Editing a minibinder against an HxlR-family regulator

A proline sits in a short loop of our target, an HxlR-family transcriptional regulator from Actinomycetota, with acidic and basic side chains on the helices and strands around it. Facing it is a helical minibinder of 77 residues. Every structure here, and every gain, loss or tie, is estimated by computation rather than measured.

The target: MPTIDAVEAGPGRDTLLRDVMDRIGDKWSMAVICRLEEGPLRFNALRRAVDGITQRMLSITVRRLERDGLITRTVEPSLPPRVEYALTERGGSLHRVLADLVAWTEDNLDAILRDRESYDAAHPEGAATSSPAASQAPRAS

The starting binder: GIEDLIELANRAIEVAENGDLEEARRLLRELTKMYFELDDKLTDEADKKRLFKIYGSTYRKVRRLIKEKAREQALAQ

Predicted structure:
Amino acid sequence: MPTIDAVEAGPGRDTLLRDVMDRIGDKWSMAVICRLEEGPLRFNALRRAVDGITQRMLSITVRRLERDGLITRTVEPSLPPRVEYALTERGGSLHRVLADLVAWTEDNLDAILRDRESYDAAHPEGAATSSPAASQAPRAS
Amino acid sequence: GIEDLIELANRAIEVAENGDLEEARRLLRELTKMYFELDDKLTDEADKKRLFKIYGSTYRKVRRLIKEKAREQALAQ
């Protein structure tokens, strides 16, 4: 029996969809896309524009984005060679989806924080072991 | 210097608002070239940040205008 059959030669459509969706959830990919919406950049300018990214992580990120057709990489013949990164139309359409997600988050942030606070109040650690005393403790204010 | 970039940025916005899309695209390429040249010369990080802010905001605005005007022109044919 062959140890690898033809099914493993190409991932299924659901697997490919999940892999592309991982680009949306990857903070470095999102940051690079957002900065390139503001115009083409060379590698070092892009690294400065993406706070906290290392050179190694930026290299990995731009290769992934180029592979998916979200950015282009152009080498200008000069001394030294100049490499420019730019957003494609597909990358621009993904940026619009990301901007909508940010807008949704901003619109809902206060409500999320209030619900988080309410949840934390209802689920305090240790409340069960000292619950009558803790719930009746006098307020120090 | 940075004053030249600001002047080019304002011209690119004006041209895009007027719907001259080929000239607007040309001016964006010139803006990017000037940004690269100025950024290469600057050594102060605050100056680089200010330069990028002007370049980035202009590029984003002009690109949006080009898309909007192209759609409007296609509908008006």

Each trial edits the best design so far and is compared with it. Edits are kept only where we say so.

Problem. Binder Tyr35 rests on target Leu41, and binder Phe52 on target Glu38, Leu41 and Ala49. Does Y35W/F52Y reduce predicted affinity?

Solution. No, it stays about level. Trp35 also reaches target Ala45, and Tyr52 hydrogen-bonds to Glu38. Both rings still cover Leu41, and the additions bring no evident net gain.

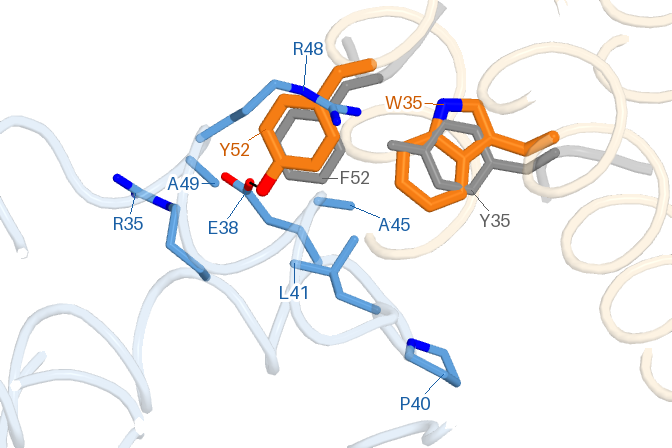
Y35W/F52Y near target Glu38, Leu41, Ala45 and Ala49, with old side chains gray, new ones orange and target residues blue. The close-ups each come from a single predicted structure, whose polar contacts are dashed; some don't hold up in repeat predictions, and the text doesn't count them.

Problem. Binder Tyr59 lies across target Glu38, Gly39 and Pro40. Does Y59T favour or disfavour binding in the model?

Solution. It strongly disfavours it, and the binder can no longer be placed reliably. Threonine is probably too short to cover this stretch as a broad ring does.

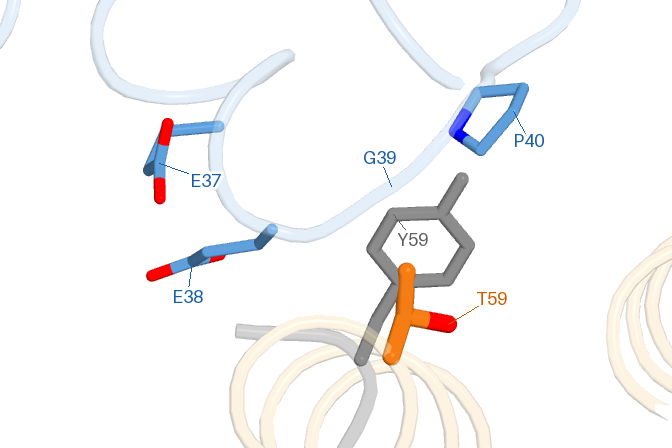
Y59T beside target Glu38, Gly39 and Pro40.

Problem. Binder Lys48 lies against target Arg48, positive beside positive. Is predicted binding weaker or stronger with K48W?

Solution. Stronger, and we keep the edit. Trp48 still leans on the arginine, probably relieving repulsion while offering an aromatic face that suits a cation.

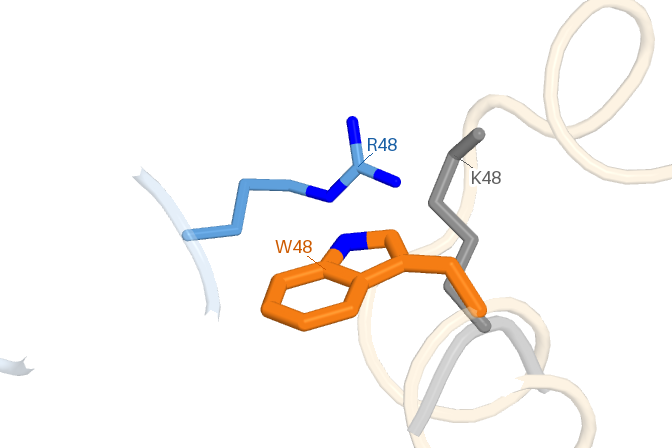
K48W beside target Arg48.

Problem. Binder Thr32 touches target Pro40. What is your best estimate: does T32Y strengthen, weaken or preserve binding?

Solution. It weakens it greatly, by this estimate, leaving no dependable model of the complex. The ring may lack room among its present neighbours.

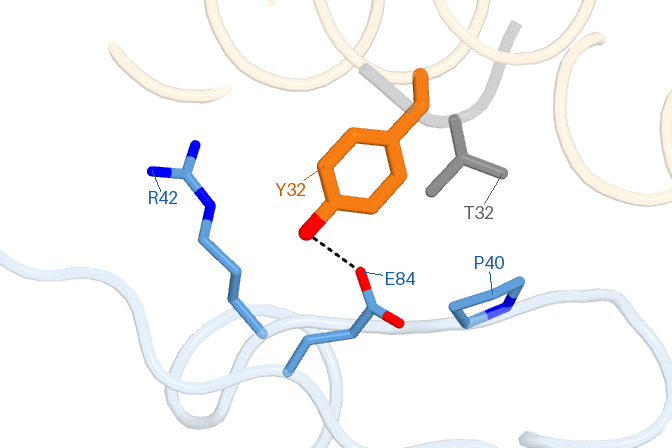
T32Y near target Pro40, Arg42 and Glu84.

Problem. Binder Tyr55 covers target Gly39 and hydrogen-bonds to the Pro40 backbone. Binder Arg63 holds target Glu37 by a salt bridge and a backbone hydrogen bond. With Y55F/R63Q, which way would predicted binding move?

Solution. Far downward, and the binder's placement becomes uncertain. Phenylalanine lacks the hydroxyl and glutamine the charge, so either loss, or both, could be responsible.

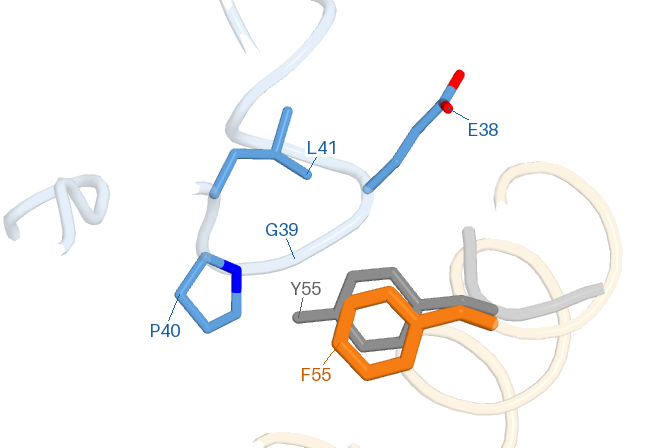
Y55F beside target Gly39, Pro40 and Leu41.

Problem. Binder Phe36 contacts target Pro40, Leu41, Arg42 and Glu84, while binder Gly56 grazes target Glu38. A colleague expects F36A/G56S to bind more poorly. Do you agree?

Solution. The prediction sides with your colleague. Ala36 retains only Arg42, and Ser56 presses on Glu38. Perhaps alanine removes packing without supplying anything polar in return, but this trial cannot separate the edits.

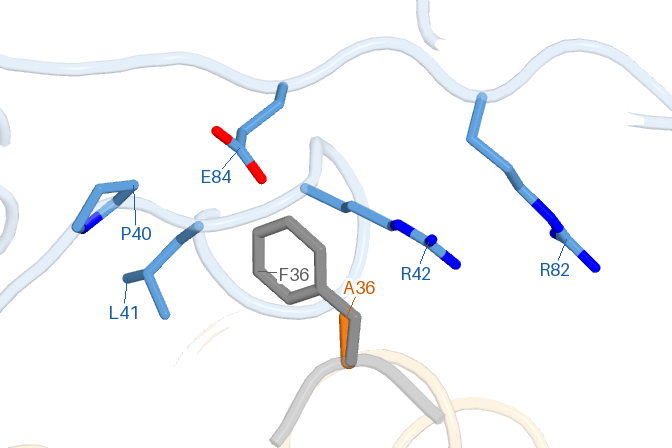
F36A near target Pro40, Leu41, Arg42 and Glu84.

Problem. Binder Arg63 still grips the side chain and backbone of target Glu37. Does R63V reduce predicted affinity?

Solution. Yes, it does. Val63 makes no lasting contact with the target, and the lost bonds to Glu37 are the likely cost.

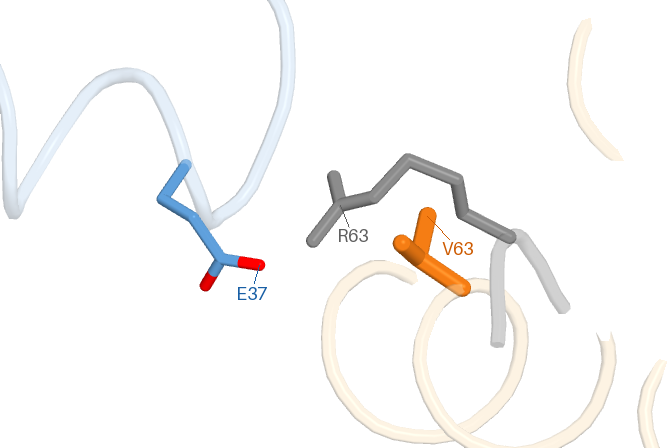
R63V beside target Glu37.

Problem. Binder Tyr35 sits on target Leu41, and binder Phe36 spans target Pro40, Leu41, Arg42 and Glu84. Does Y35F/F36N favour or disfavour modelled binding?

Solution. It favours it greatly, and both edits go forward. Phe35 stays on Leu41, while Asn36 touches Arg42 and hydrogen-bonds to Glu84. Elsewhere, binder Glu45 gains a salt bridge to target Arg48, and binder Trp48 reaches target Ala45. A small amide may suit its charged neighbours better than a ring, though neither edit can claim the gain alone.

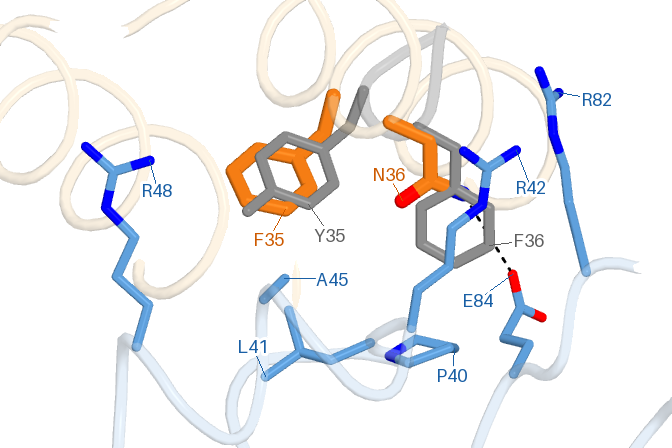
Y35F/F36N near target Leu41, Arg42 and Glu84.

Problem. Binder Glu45 now pairs with target Arg48. Weaker or stronger, in the model, with E45F?

Solution. Much weaker. Phe45 hardly reaches the arginine, and binder Asn36 loses its hydrogen bond to target Glu84. From this position, an opposite charge apparently serves better than a ring.

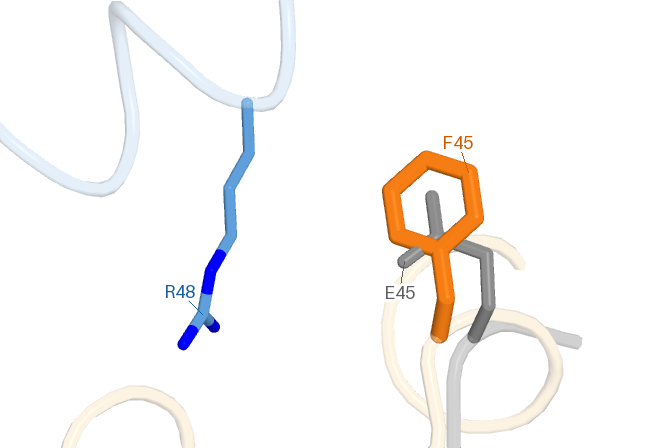
E45F beside target Arg48.

Problem. Binder Tyr59 covers target Glu38, Gly39 and Pro40. Would you estimate that Y59W strengthens, weakens or preserves binding?

Solution. Preserves it, by this estimate. Trp59 covers the same residues. Set beside the threonine result, this suggests that a broad aromatic surface is what counts.

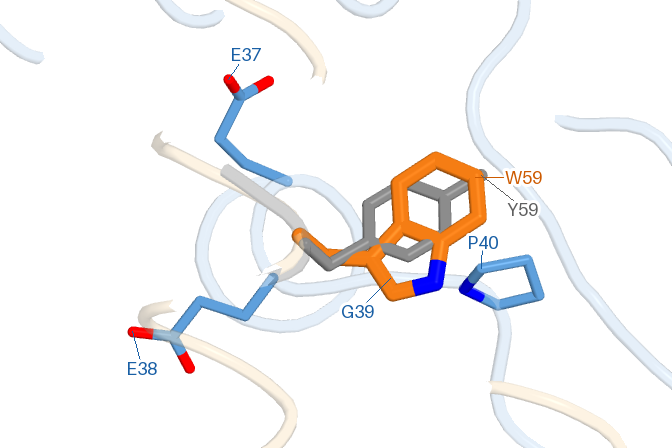
Y59W beside target Glu38, Gly39 and Pro40.

Problem. Binder Gly56 only brushes target Glu38. If the best design so far acquires G56Y, where does predicted binding go?

Solution. Steeply downward, with no credible bound arrangement. The binder helix probably passes too close to the target here to admit a ring.

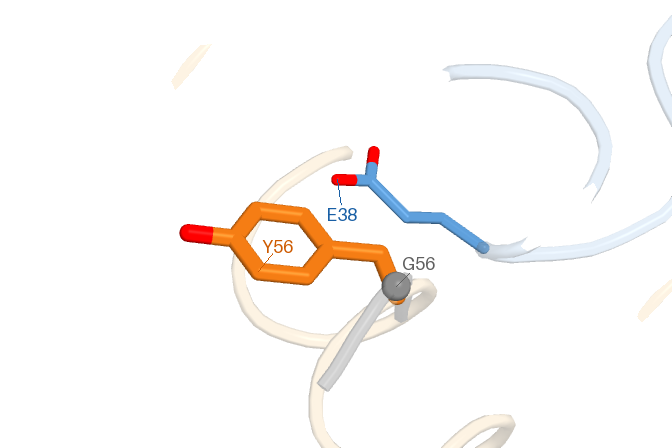
G56Y beside target Glu38.

Problem. In the best design so far, binder Arg63 no longer has a steady partner on the target. Is your colleague justified in expecting R63V to bind more poorly now?

Solution. No, predicted binding is comparable. Val63 has no steady partner either. The edit that was costly earlier presumably costs little once there is no salt bridge to lose.

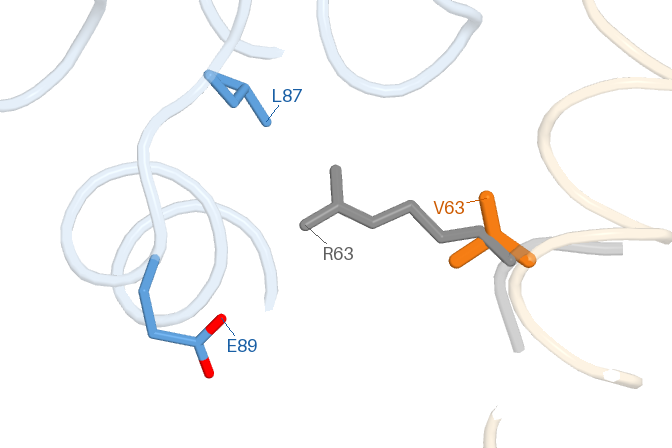
R63V with target Leu87 and Glu89.

Problem. Take the same unengaged binder Arg63. Does R63M reduce predicted affinity?

Solution. No, it leaves it about as it is. Met63 also forms no stable contact, so greater length than valine seems to buy nothing.

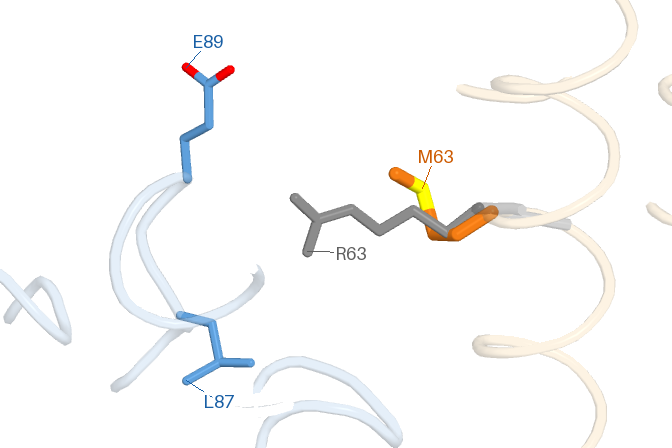
R63M with target Leu87 and Glu89.

Problem. Binder Asp40 makes salt bridges to target Arg42 and Arg82. Does D40N favour or disfavour predicted binding?

Solution. It disfavours it. Asn40 only skims the two arginines. Since the amide has nearly the same shape as the acid, the missing charge is the likely cause.

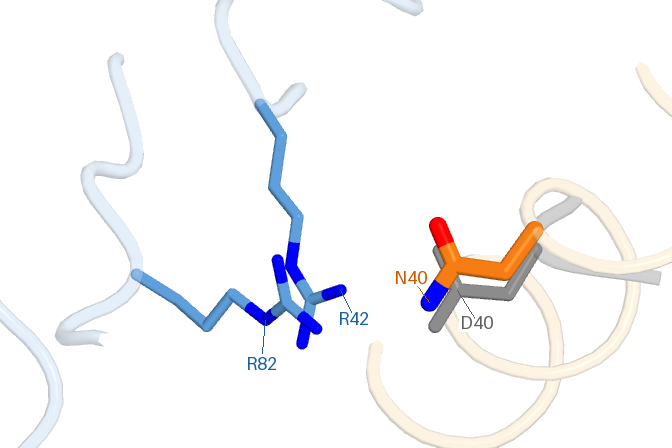
D40N beside target Arg42 and Arg82.

Problem. Return to binder Gly56, just within reach of target Glu38. Is modelled binding weaker or stronger with G56D?

Solution. Weaker. Asp56 finds a salt bridge to target Arg35, but the binder shifts. Its Leu28 and Arg29 now meet Glu38, while its Asn36 leaves target Arg42 and Glu84 and its Glu45 loses the bridge to target Arg48. An acid in this tight spot beside Glu38 may force a move that costs more than the new pairings repay.

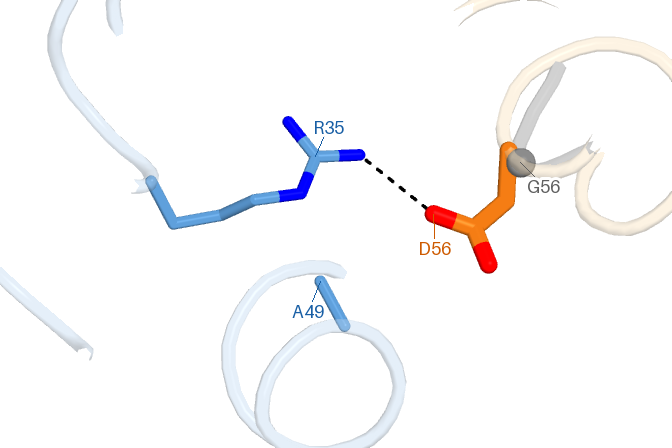
G56D near target Arg35 and Ala49, with the old binder overlaid on the new pose.

Problem. Binder Thr32 now only grazes target Pro40 and Glu84. On this background, do you estimate that T32Y strengthens, weakens or preserves binding?

Solution. It strengthens it, by this estimate, and we keep it. Tyr32 rests on Pro40 and Glu84 and hydrogen-bonds to target Glu76, although binder Asn36 gives up its bond to Glu84. Why the reversal? Plausibly, replacing the bulky binder Phe36, one helical turn away, made room, though Y35F arrived with that edit.

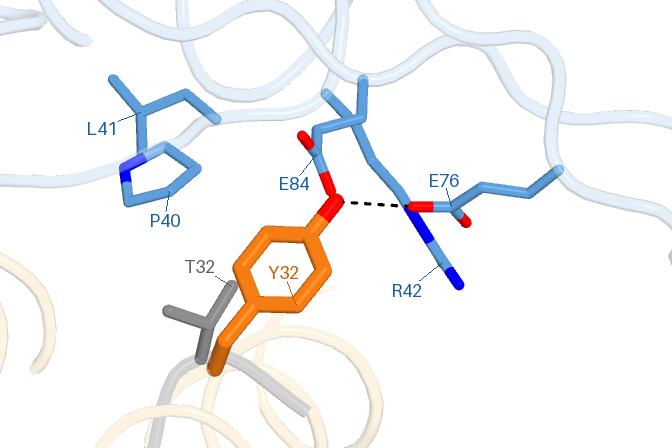
T32Y near target Pro40, Glu76 and Glu84.

Problem. Binder Gly56 skims target Glu38, and binder Tyr59 lies over target Glu38, Gly39 and Pro40. Which way would G56S/Y59W move predicted binding?

Solution. Probably nowhere. Ser56 settles against Glu38 and Trp59 keeps the tyrosine's contacts. Meanwhile binder Phe52 leaves Glu38, binder Arg60 leaves target Glu37, and binder Arg63, which had regained its backbone hydrogen bond to Glu37, loses it. Gains and losses may cancel.

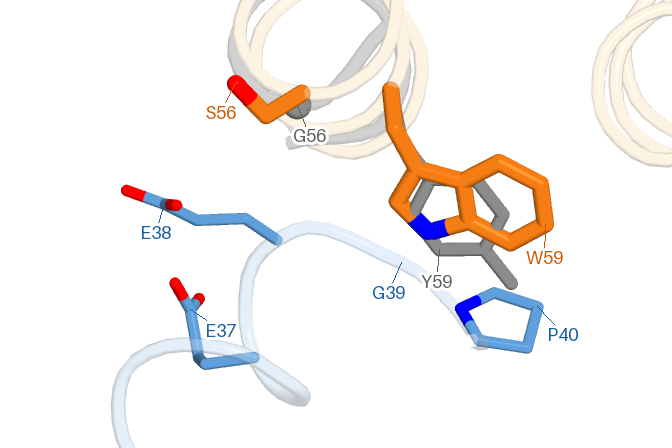
G56S/Y59W beside target Glu37, Glu38, Gly39 and Pro40.

The overall best design carries T32Y/Y35F/F36N/K48W. It is predicted to bind far better than the start, with a confidently modelled interface.

Its sequence: GIEDLIELANRAIEVAENGDLEEARRLLRELYKMFNELDDKLTDEADWKRLFKIYGSTYRKVRRLIKEKAREQALAQ

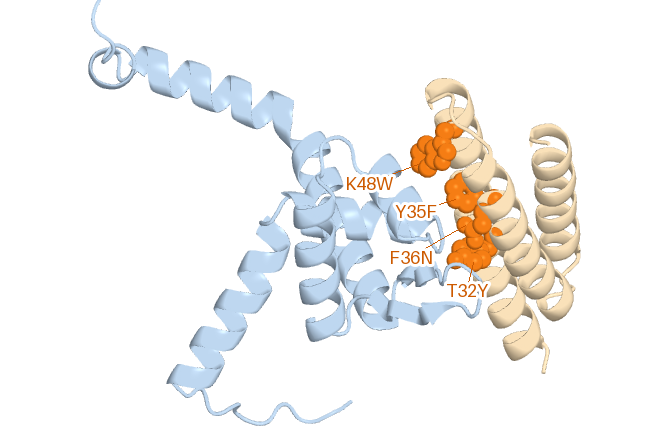
The final complex, with the target pale blue, the binder pale orange and side chains that differ from the start as orange spheres.

So what does this target want? The predictions favour aromatic cover for its Glu38 to Leu41 stretch, from binder Phe35, Phe52, Tyr55 and a large ring at 59. Binder Tyr55 also bonds to the Pro40 backbone, though its role was never tested alone. Tyrosine at binder 32 extends the interface to target Glu76, but was favoured only once Phe35 and the small, polar Asn36 were in place.

Around the rings, the predictions favour complementary charge. Binder Asp40 meets target Arg42 and Arg82, while binder Asp39 and Glu45 meet target Arg48, with tryptophan at binder 48 alongside. Arginine at binder 63 appears useful when it reaches target Glu37.

They argue against lysine facing target Arg48, removing the charge at binder 40 or 45, and shrinking the ring at 59. Binder 56 should stay small: glycine serves and serine can be tolerated, whereas tyrosine and aspartate both lower predicted binding.